# Designing a minibinder against a Roadblock/LAMTOR2 protein

The target is a Roadblock/LAMTOR2 domain-containing protein from a Candidatus Lokiarchaeota archaeon.

Target sequence: MYIESKQVKNVIDDFKRSVPYIEGISVVSAEGLTIYSNLKYSDEKHVAAITATLVSLGMNTTTSLKKGDLNSVFVKGTDGYILLGEIKKSIVIAVVTREDVKIGVLLWELQKVKQKLIEMFKLENF

Starting binder: DRDRDDRGMSRDERERDRRRKRLMFRWIKAGAKNWREYGPDHPEIKALAEELLDILDGIEAAGEPGLMSEAALDELNAMLAKLLPMGAEIAQ

Here is the predicted structure of the unmutated complex.
């Protein structure tokens, strides 16, 4: 599976510029690879581990409660948010933010980013 | 065998169910791999992540992950979930 890393970077950089208080963004695959990350290196592995764990638990939750396929995970802490959004079944974008983020703006812009990335990953469908 | 099987599920529904289970298995394995790499200096994290990976490798060698029971997948998820609080302690 291949995707143009520069194209992914450009889409994500535009997203980060559009929404103040984003602290980091990562794109993680079910193969265990980080496709893109603007996190610090040590945080990159930790976020990837957390992301895969939350995706797996989220899938179990939606299946057990008969809510269909996992689409997203939203975790609100007192000091910030962690959002996971599905790009395709095997690829997830993770967004880490400060609590100050305007959540409505974040969710609106994230939807646009997801659509762009979905189109990119369709072209790499093998 | 009256095959038609208990048709509670169509052929397409059975295939979707198998694909879902394979995908969940892949994410569990991805989690275990990243937890192992995150915690090389943290024996308990590494040990549990490696134990989980050994179990996952054994399942792949012995059969088809898409045919696992929901209970077996739940147990794997429970093992993976134990790593969350351990990882939080180290990050601080």
């Amino acid at each position: 599976m291949y995707i143009e890393s520069k194209q992914v970077k450009n889409v994500i950089d535009d997203f980060k510029r559009s929404v103040p208080y984003i602290e980091g963004i990562s794109v993680v695959s079910a193969e265990g690879l980080t496709i893109y990350s603007n996190l610090k290196y040590s945080d990159e592995k930790h976020v990837a581990a957390i992301t895969a764990t939350l995706v797996s638990l989220g899938m179990n939750t939606t299946t057990s409660l008969k809510k269909g396929d996992l689409n997203s995970v939203f975790v609100k802490g007192t000091d910030g948010y962690i959002l996971l959004g599905e790009i395709k079944k095997s690829i997830v974008i993770a967004v880490v933010t400060r609590e100050d983020v305007k959540i409505g703006v974040l969710l609106w812009e994230l939807q646009k980013v997801k659509q762009k990335l979905i189109e990119m990953f369709k072209l790499e469908n093998f | 065998d009256r095959d038609r099987d208990d048709r509670g599920m169509s052929r397409d529904e059975r295939e979707r169910d198998r694909r879902r289970k394979r995908l969940m298995f892949r994410w569990i394995k991805a989690g275990a791999k990243n937890w192992r790499e995150y915690g090389p200096d943290h024996p308990e994290i590494k040990a549990l992540a490696e134990e989980l990976l050994d179990i996952l490798d054994g399942i792949e060698a012995a059969g088809e992950p898409g045919l696992m029971s929901e209970a077996a997948l739940d147990e794997l998820n429970a093992m993976l979930a134990k790593l969350l609080p351990m990882g939080a302690e180290i990050a601080q």

Every structure here is computed, and every effect comes from comparing predicted interfaces, with nothing measured.

## Helix 1 and its neighbours

What happens when the starting binder takes the swap Ile28Ser, in helix 1?

Prediction: The effect is negative. Ile28 only grazes target Ser56, yet with serine the binder has no reliable placement. That faint contact hardly explains the loss, so isoleucine may instead support the binder's own fold.

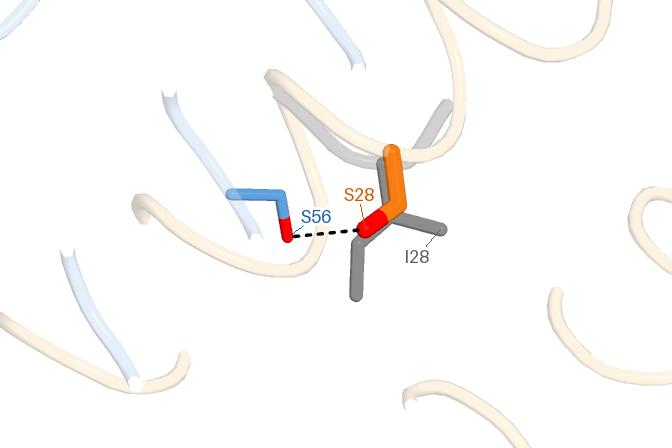
Ile28Ser beside target Ser56, with the old side chain in gray, the new one in orange and the target in blue. In every panel, a dashed line is a polar contact in that particular model; some don't hold up in repeat predictions, and the text doesn't count them.

How does Glu37Gln/Leu80Phe, spanning helices 1 and 3, fare?

Prediction: This pair has a negative effect. Glu37 forms a salt bridge with target Lys45, and Leu80 rests against target Thr53. After the swaps, the binder's position is uncertain. The lost charge, the bulkier ring or both could be responsible.

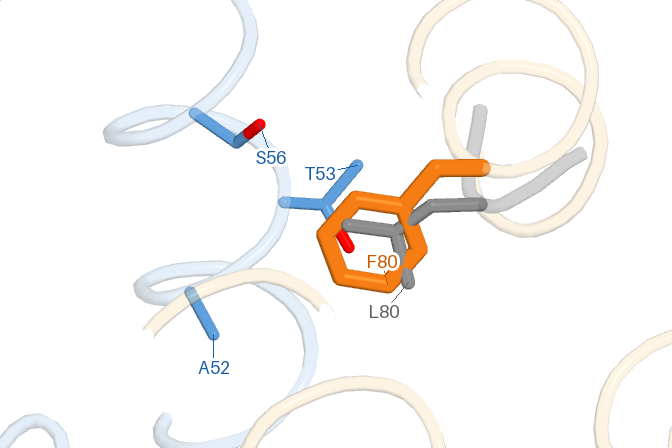
Leu80Phe with target Ala52, Thr53 and Ser56.

What about exchanging two aromatics of helix 1, in Trp27Phe/Tyr38Phe?

Prediction: The effect is strongly negative, and the starting design remains the current lead. Trp27 fills a largely nonpolar target pocket that includes Val28, Ala30, Ala52, Val55 and Val92, and hydrogen-bonds to the backbone of target Lys89. Tyr38 lies against target Lys45 and His46. Phenylalanine is smaller than either and its ring has no hydrogen-bond donor. No convincing complex emerges, though neither swap can be blamed alone.

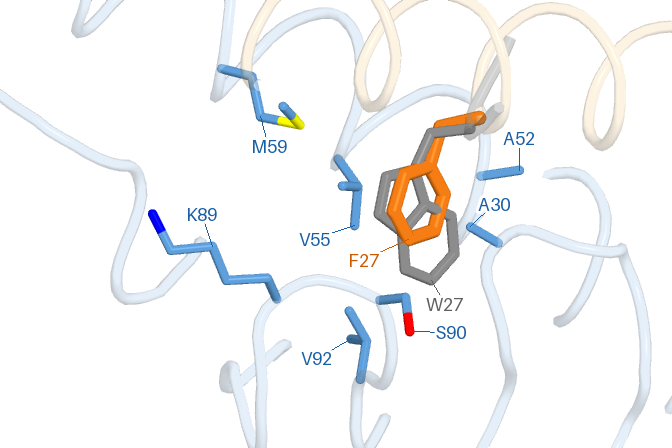
Trp27Phe among target residues including Ala52, Val55, Lys89 and Val92.

Does Tyr38Trp on its own change anything?

Prediction: It has a large positive effect and becomes the current lead. Tryptophan keeps the contacts with target Lys45 and His46 and adds a hydrogen bond to the backbone of target Ser42. Its broader ring probably covers this polar patch more fully.

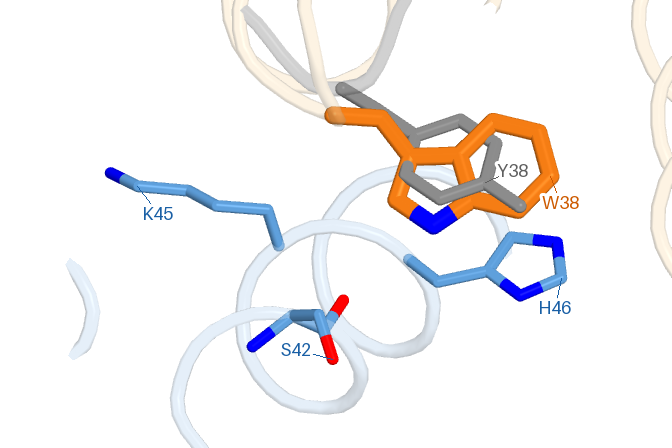
Tyr38Trp with target Ser42, Lys45 and His46.

What follows from Met24Gln/Trp38Phe, both in helix 1?

Prediction: The result is negative. Met24 touches target Met59 and Asn60, whereas Gln24 keeps Met59 and hydrogen-bonds to target Ser56. Phe38 meets target Asp43 and His46 but gives up Lys45 and the Ser42 bond. The new polar contacts apparently fall short of replacing what the pair removes.

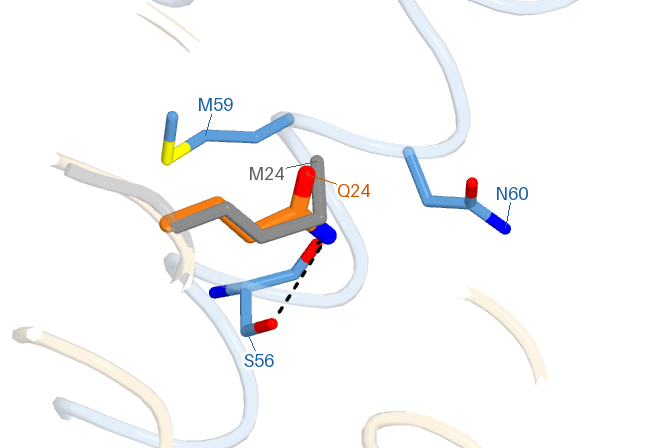
Met24Gln with target Ser56, Met59 and Asn60.

## Where helices 1 and 3 meet the target

How does the current lead respond to Trp38Tyr/Asn77Phe?

Prediction: The effect is large and negative. Restoring tyrosine undoes the earlier gain, while phenylalanine in helix 3 removes the amide that hydrogen-bonds to target Ser56. The binder no longer settles into a clear position. The starting design does so with Tyr38, which points to additional harm from Phe77.

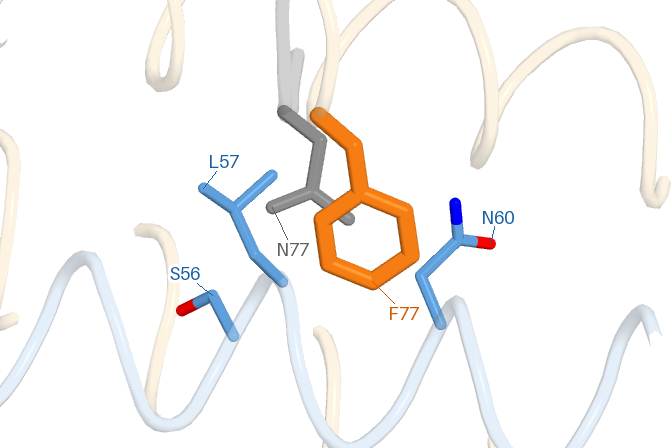
Asn77Phe with target Ser56, Leu57 and Asn60.

What does Glu70Tyr do in helix 3?

Prediction: Its effect is positive, and Tyr70 joins Trp38 in the current lead. Glutamate has no lasting partner on the target, but tyrosine leans on target Thr63. Binder Arg20 also gains a salt bridge to target Asp69, and binder Trp38 reaches target Asp43. The ring plausibly extends the edge of the interface.

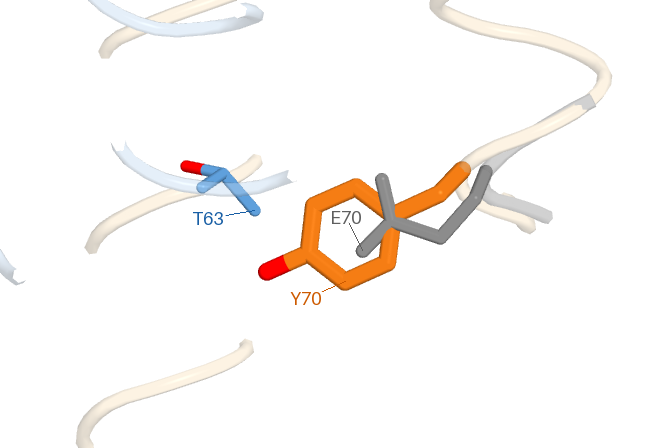
Glu70Tyr with target Thr63.

What if Asn34Ala shortens a side chain in helix 1?

Prediction: A strongly negative effect follows. Asn34 hydrogen-bonds to the backbone of target Gly32 and sits against target Ala48 and Ala49. Alanine touches target Leu33 and Ala49, but its methyl group cannot make that bond. Binder Met24, Arg26 and Trp27 also lose contacts, suggesting that the amide helps align the helix.

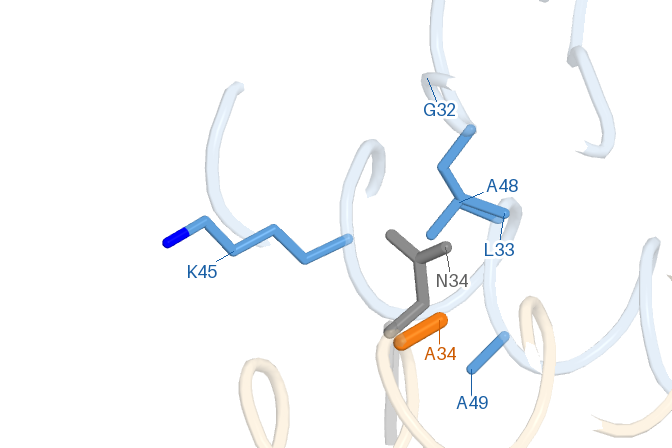
Asn34Ala with target Gly32, Leu33, Lys45, Ala48 and Ala49.

How does adding a charge to helix 3 with Ala72Glu play out?

Prediction: The effect is neutral, and the swap is not kept. Neither side chain engages the target steadily, which probably explains the tolerance. A new contact between binder Asn77 and target Leu57 brings no evident benefit.

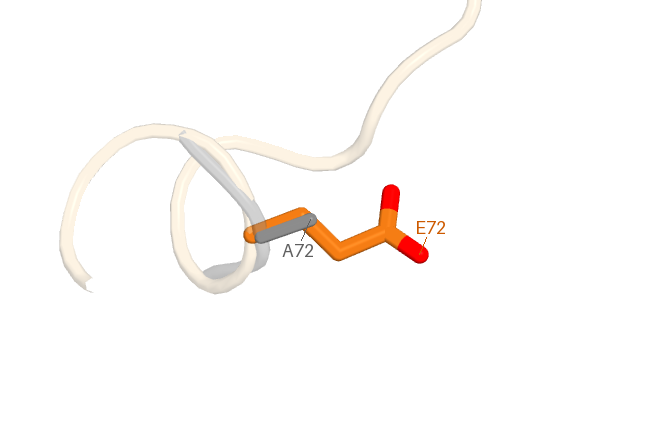
Ala72Glu, with no target residue near enough to draw.

What comes of placing a ring in helix 1 with Leu23Phe?

Prediction: Essentially nothing changes, so leucine stays. Leu23 contacts target Met59 and Lys89, while phenylalanine contacts target Lys89 and Ser90. This looks like an even trade between hydrophobic side chains.

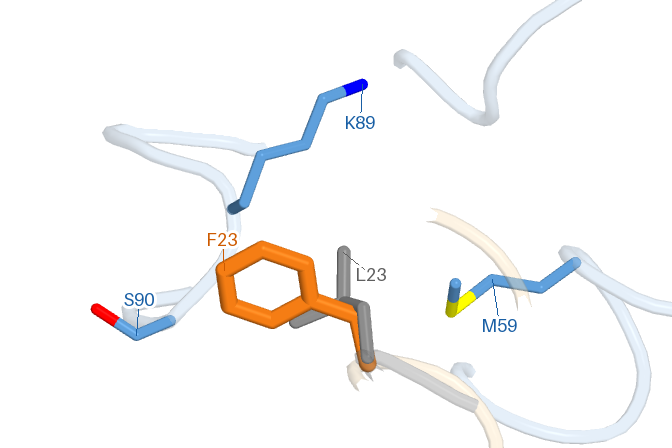
Leu23Phe with target Met59, Lys89 and Ser90.

And what of Asn77Ala, in helix 3?

Prediction: Here the effect is strongly negative. In the current lead, Asn77 hydrogen-bonds to both the side chain and the backbone of target Ser56. Alanine merely brushes target Ser56 and Leu57, and a new bond from the backbone of binder Ile28 to that serine does not compensate. With phenylalanine also faring poorly, the site seems to need a compact hydrogen-bonding group.

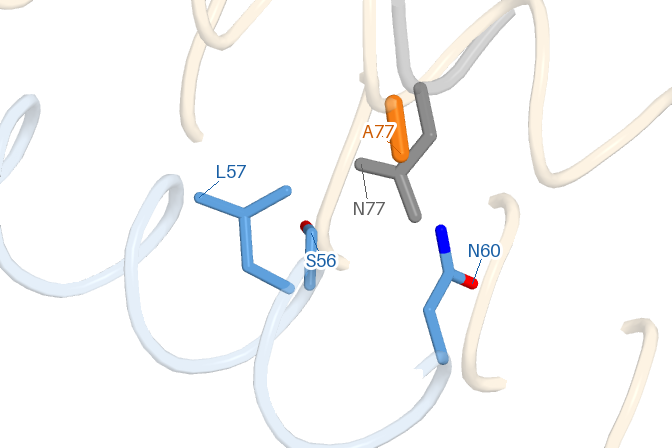
Asn77Ala with target Ser56, Leu57 and Asn60.

## The face of helix 1 and the surrounding scaffold

What is the effect of Pro40Arg/Gly58Ala, in a binder loop and helix 2?

Prediction: It is positive, and both swaps enter the current lead. Neither position holds a target contact before or after, so contacts do not explain the gain. Alanine favors helices more than glycine does and may steady the fold, but its contribution is not isolated.

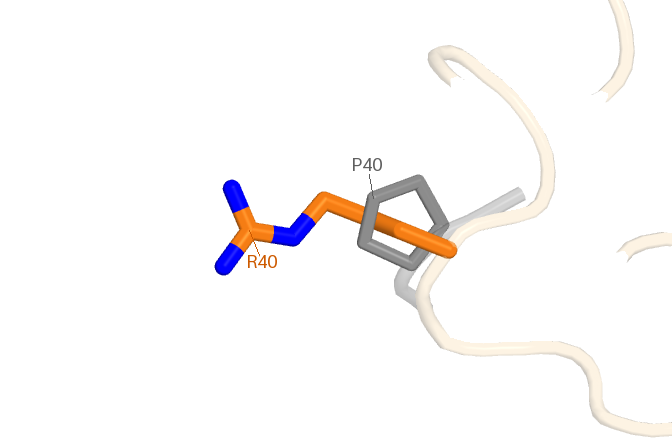
Pro40Arg, with no target residue within drawing range.

How does the binder fare with Trp27Leu/Ala30Glu in helix 1?

Prediction: The pair has a large negative effect. Leucine lacks the broad ring and hydrogen-bond donor that Trp27 brings to the pocket. Binder Ala30 nestles against the target's own Ala30, where a longer, charged glutamate may fit badly. Either change could explain why no dependable arrangement is found.

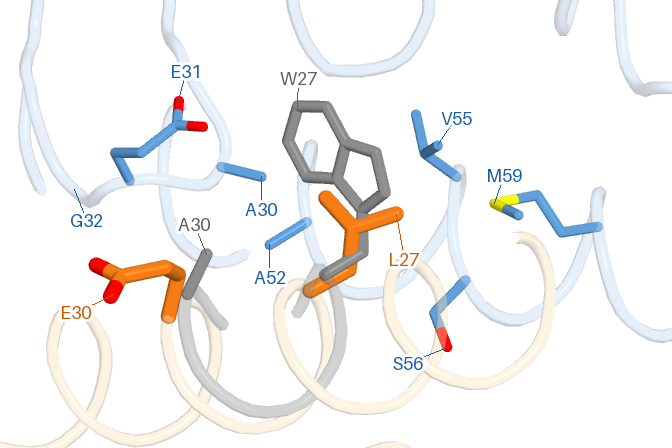
Trp27Leu/Ala30Glu near target residues including Ala30, Glu31, Ala52 and Val55.

What happens when Met24Glu puts a charge on the same helix?

Prediction: The outcome is neutral, and methionine is retained. Glutamate lies against target Met59 and Asn60 just as methionine does, perhaps using the nonpolar stem of its side chain.

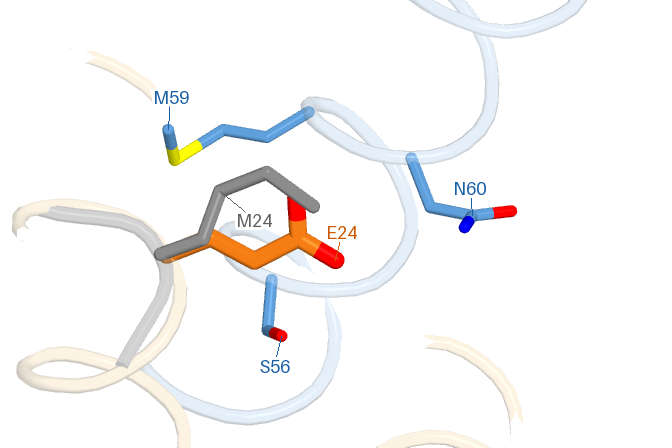
Met24Glu with target Ser56, Met59 and Asn60.

How does the single swap Trp27Met compare with the current lead?

Prediction: Its effect is negative. Methionine touches target Ala30, Ala52, Val55 and Met59, but loses the target's strand residues Val28, Ser29, Ile91 and Val92, along with the bond to Lys89. A flexible hydrophobic chain appears to fill only part of the pocket.

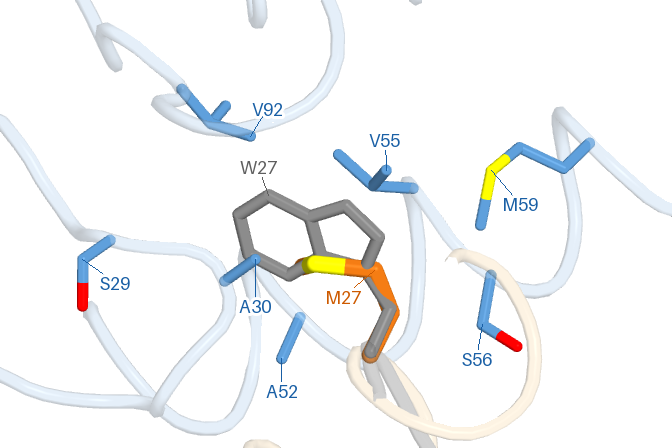
Trp27Met among target residues including Ala30, Ala52, Val55, Met59 and Val92.

What does Asp6Glu/Pro85Ala do, in a binder loop and helix 3?

Prediction: The effect is positive, and both swaps are carried forward. Neither site has a steady target partner before or after. Contact with target Leu57 passes from binder Ala81 to Asn77, which does not clearly explain the gain. Removing proline may make helix 3 more regular, though the two swaps cannot be separated.

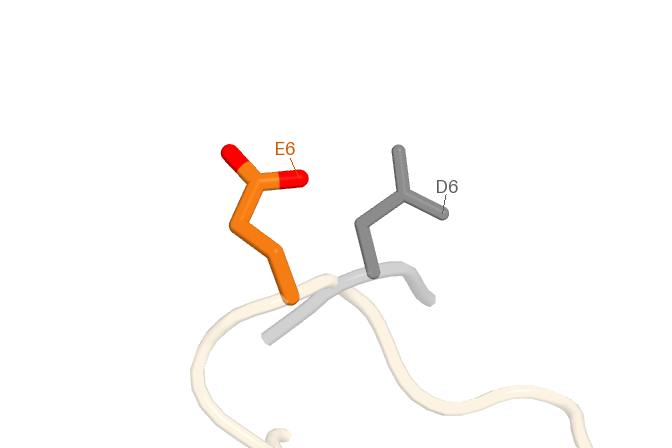
Asp6Glu, with no target residue close enough to show.

## What this target wants from a binder

The best design carries Asp6Glu/Tyr38Trp/Pro40Arg/Gly58Ala/Glu70Tyr/Pro85Ala. Relative to the start, the predicted effect is strongly positive, and the interface is modelled with confidence.

Final binder: DRDRDERGMSRDERERDRRRKRLMFRWIKAGAKNWREWGRDHPEIKALAEELLDILDAIEAAGEPGLMSYAALDELNAMLAKLLAMGAEIAQ

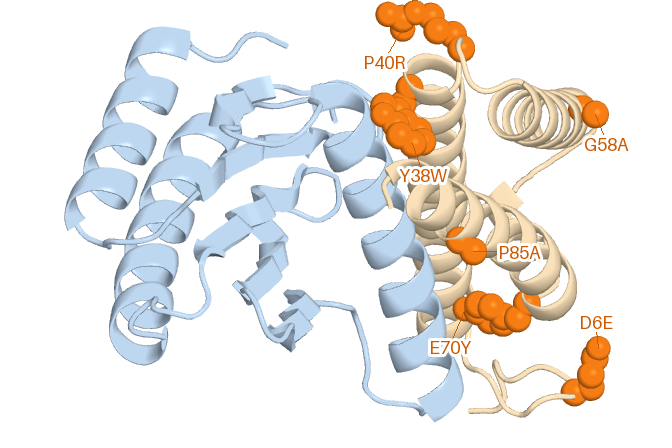
The final complex, with the target in pale blue, the binder in pale orange and side chains that differ from the start as orange spheres.

The predictions favor an interface carried by helices 1 and 3. Helix 1 does best with Trp27 filling the nonpolar pocket, Asn34 bonding to the backbone of target Gly32, and Trp38 covering target Asp43, Lys45 and His46. The bond to target Ser42 is absent from the final model, so ring size may matter more at binder position 38.

On helix 3, they favor Asn77 as a hydrogen-bond partner for target Ser56, and Tyr70 against target Thr63. Binder Leu80 and Leu84 supply nonpolar packing around target Thr53, though neither is tested alone. Alanine in place of helical glycine or proline may also help, but the evidence comes only from paired swaps.

Binder positions 23, 24 and 72 tolerate the single swaps tried. The predictions argue against shrinking Trp27 or Trp38, removing the amide of Asn34 or Asn77, and replacing Ile28 with serine, however little that residue touches the target.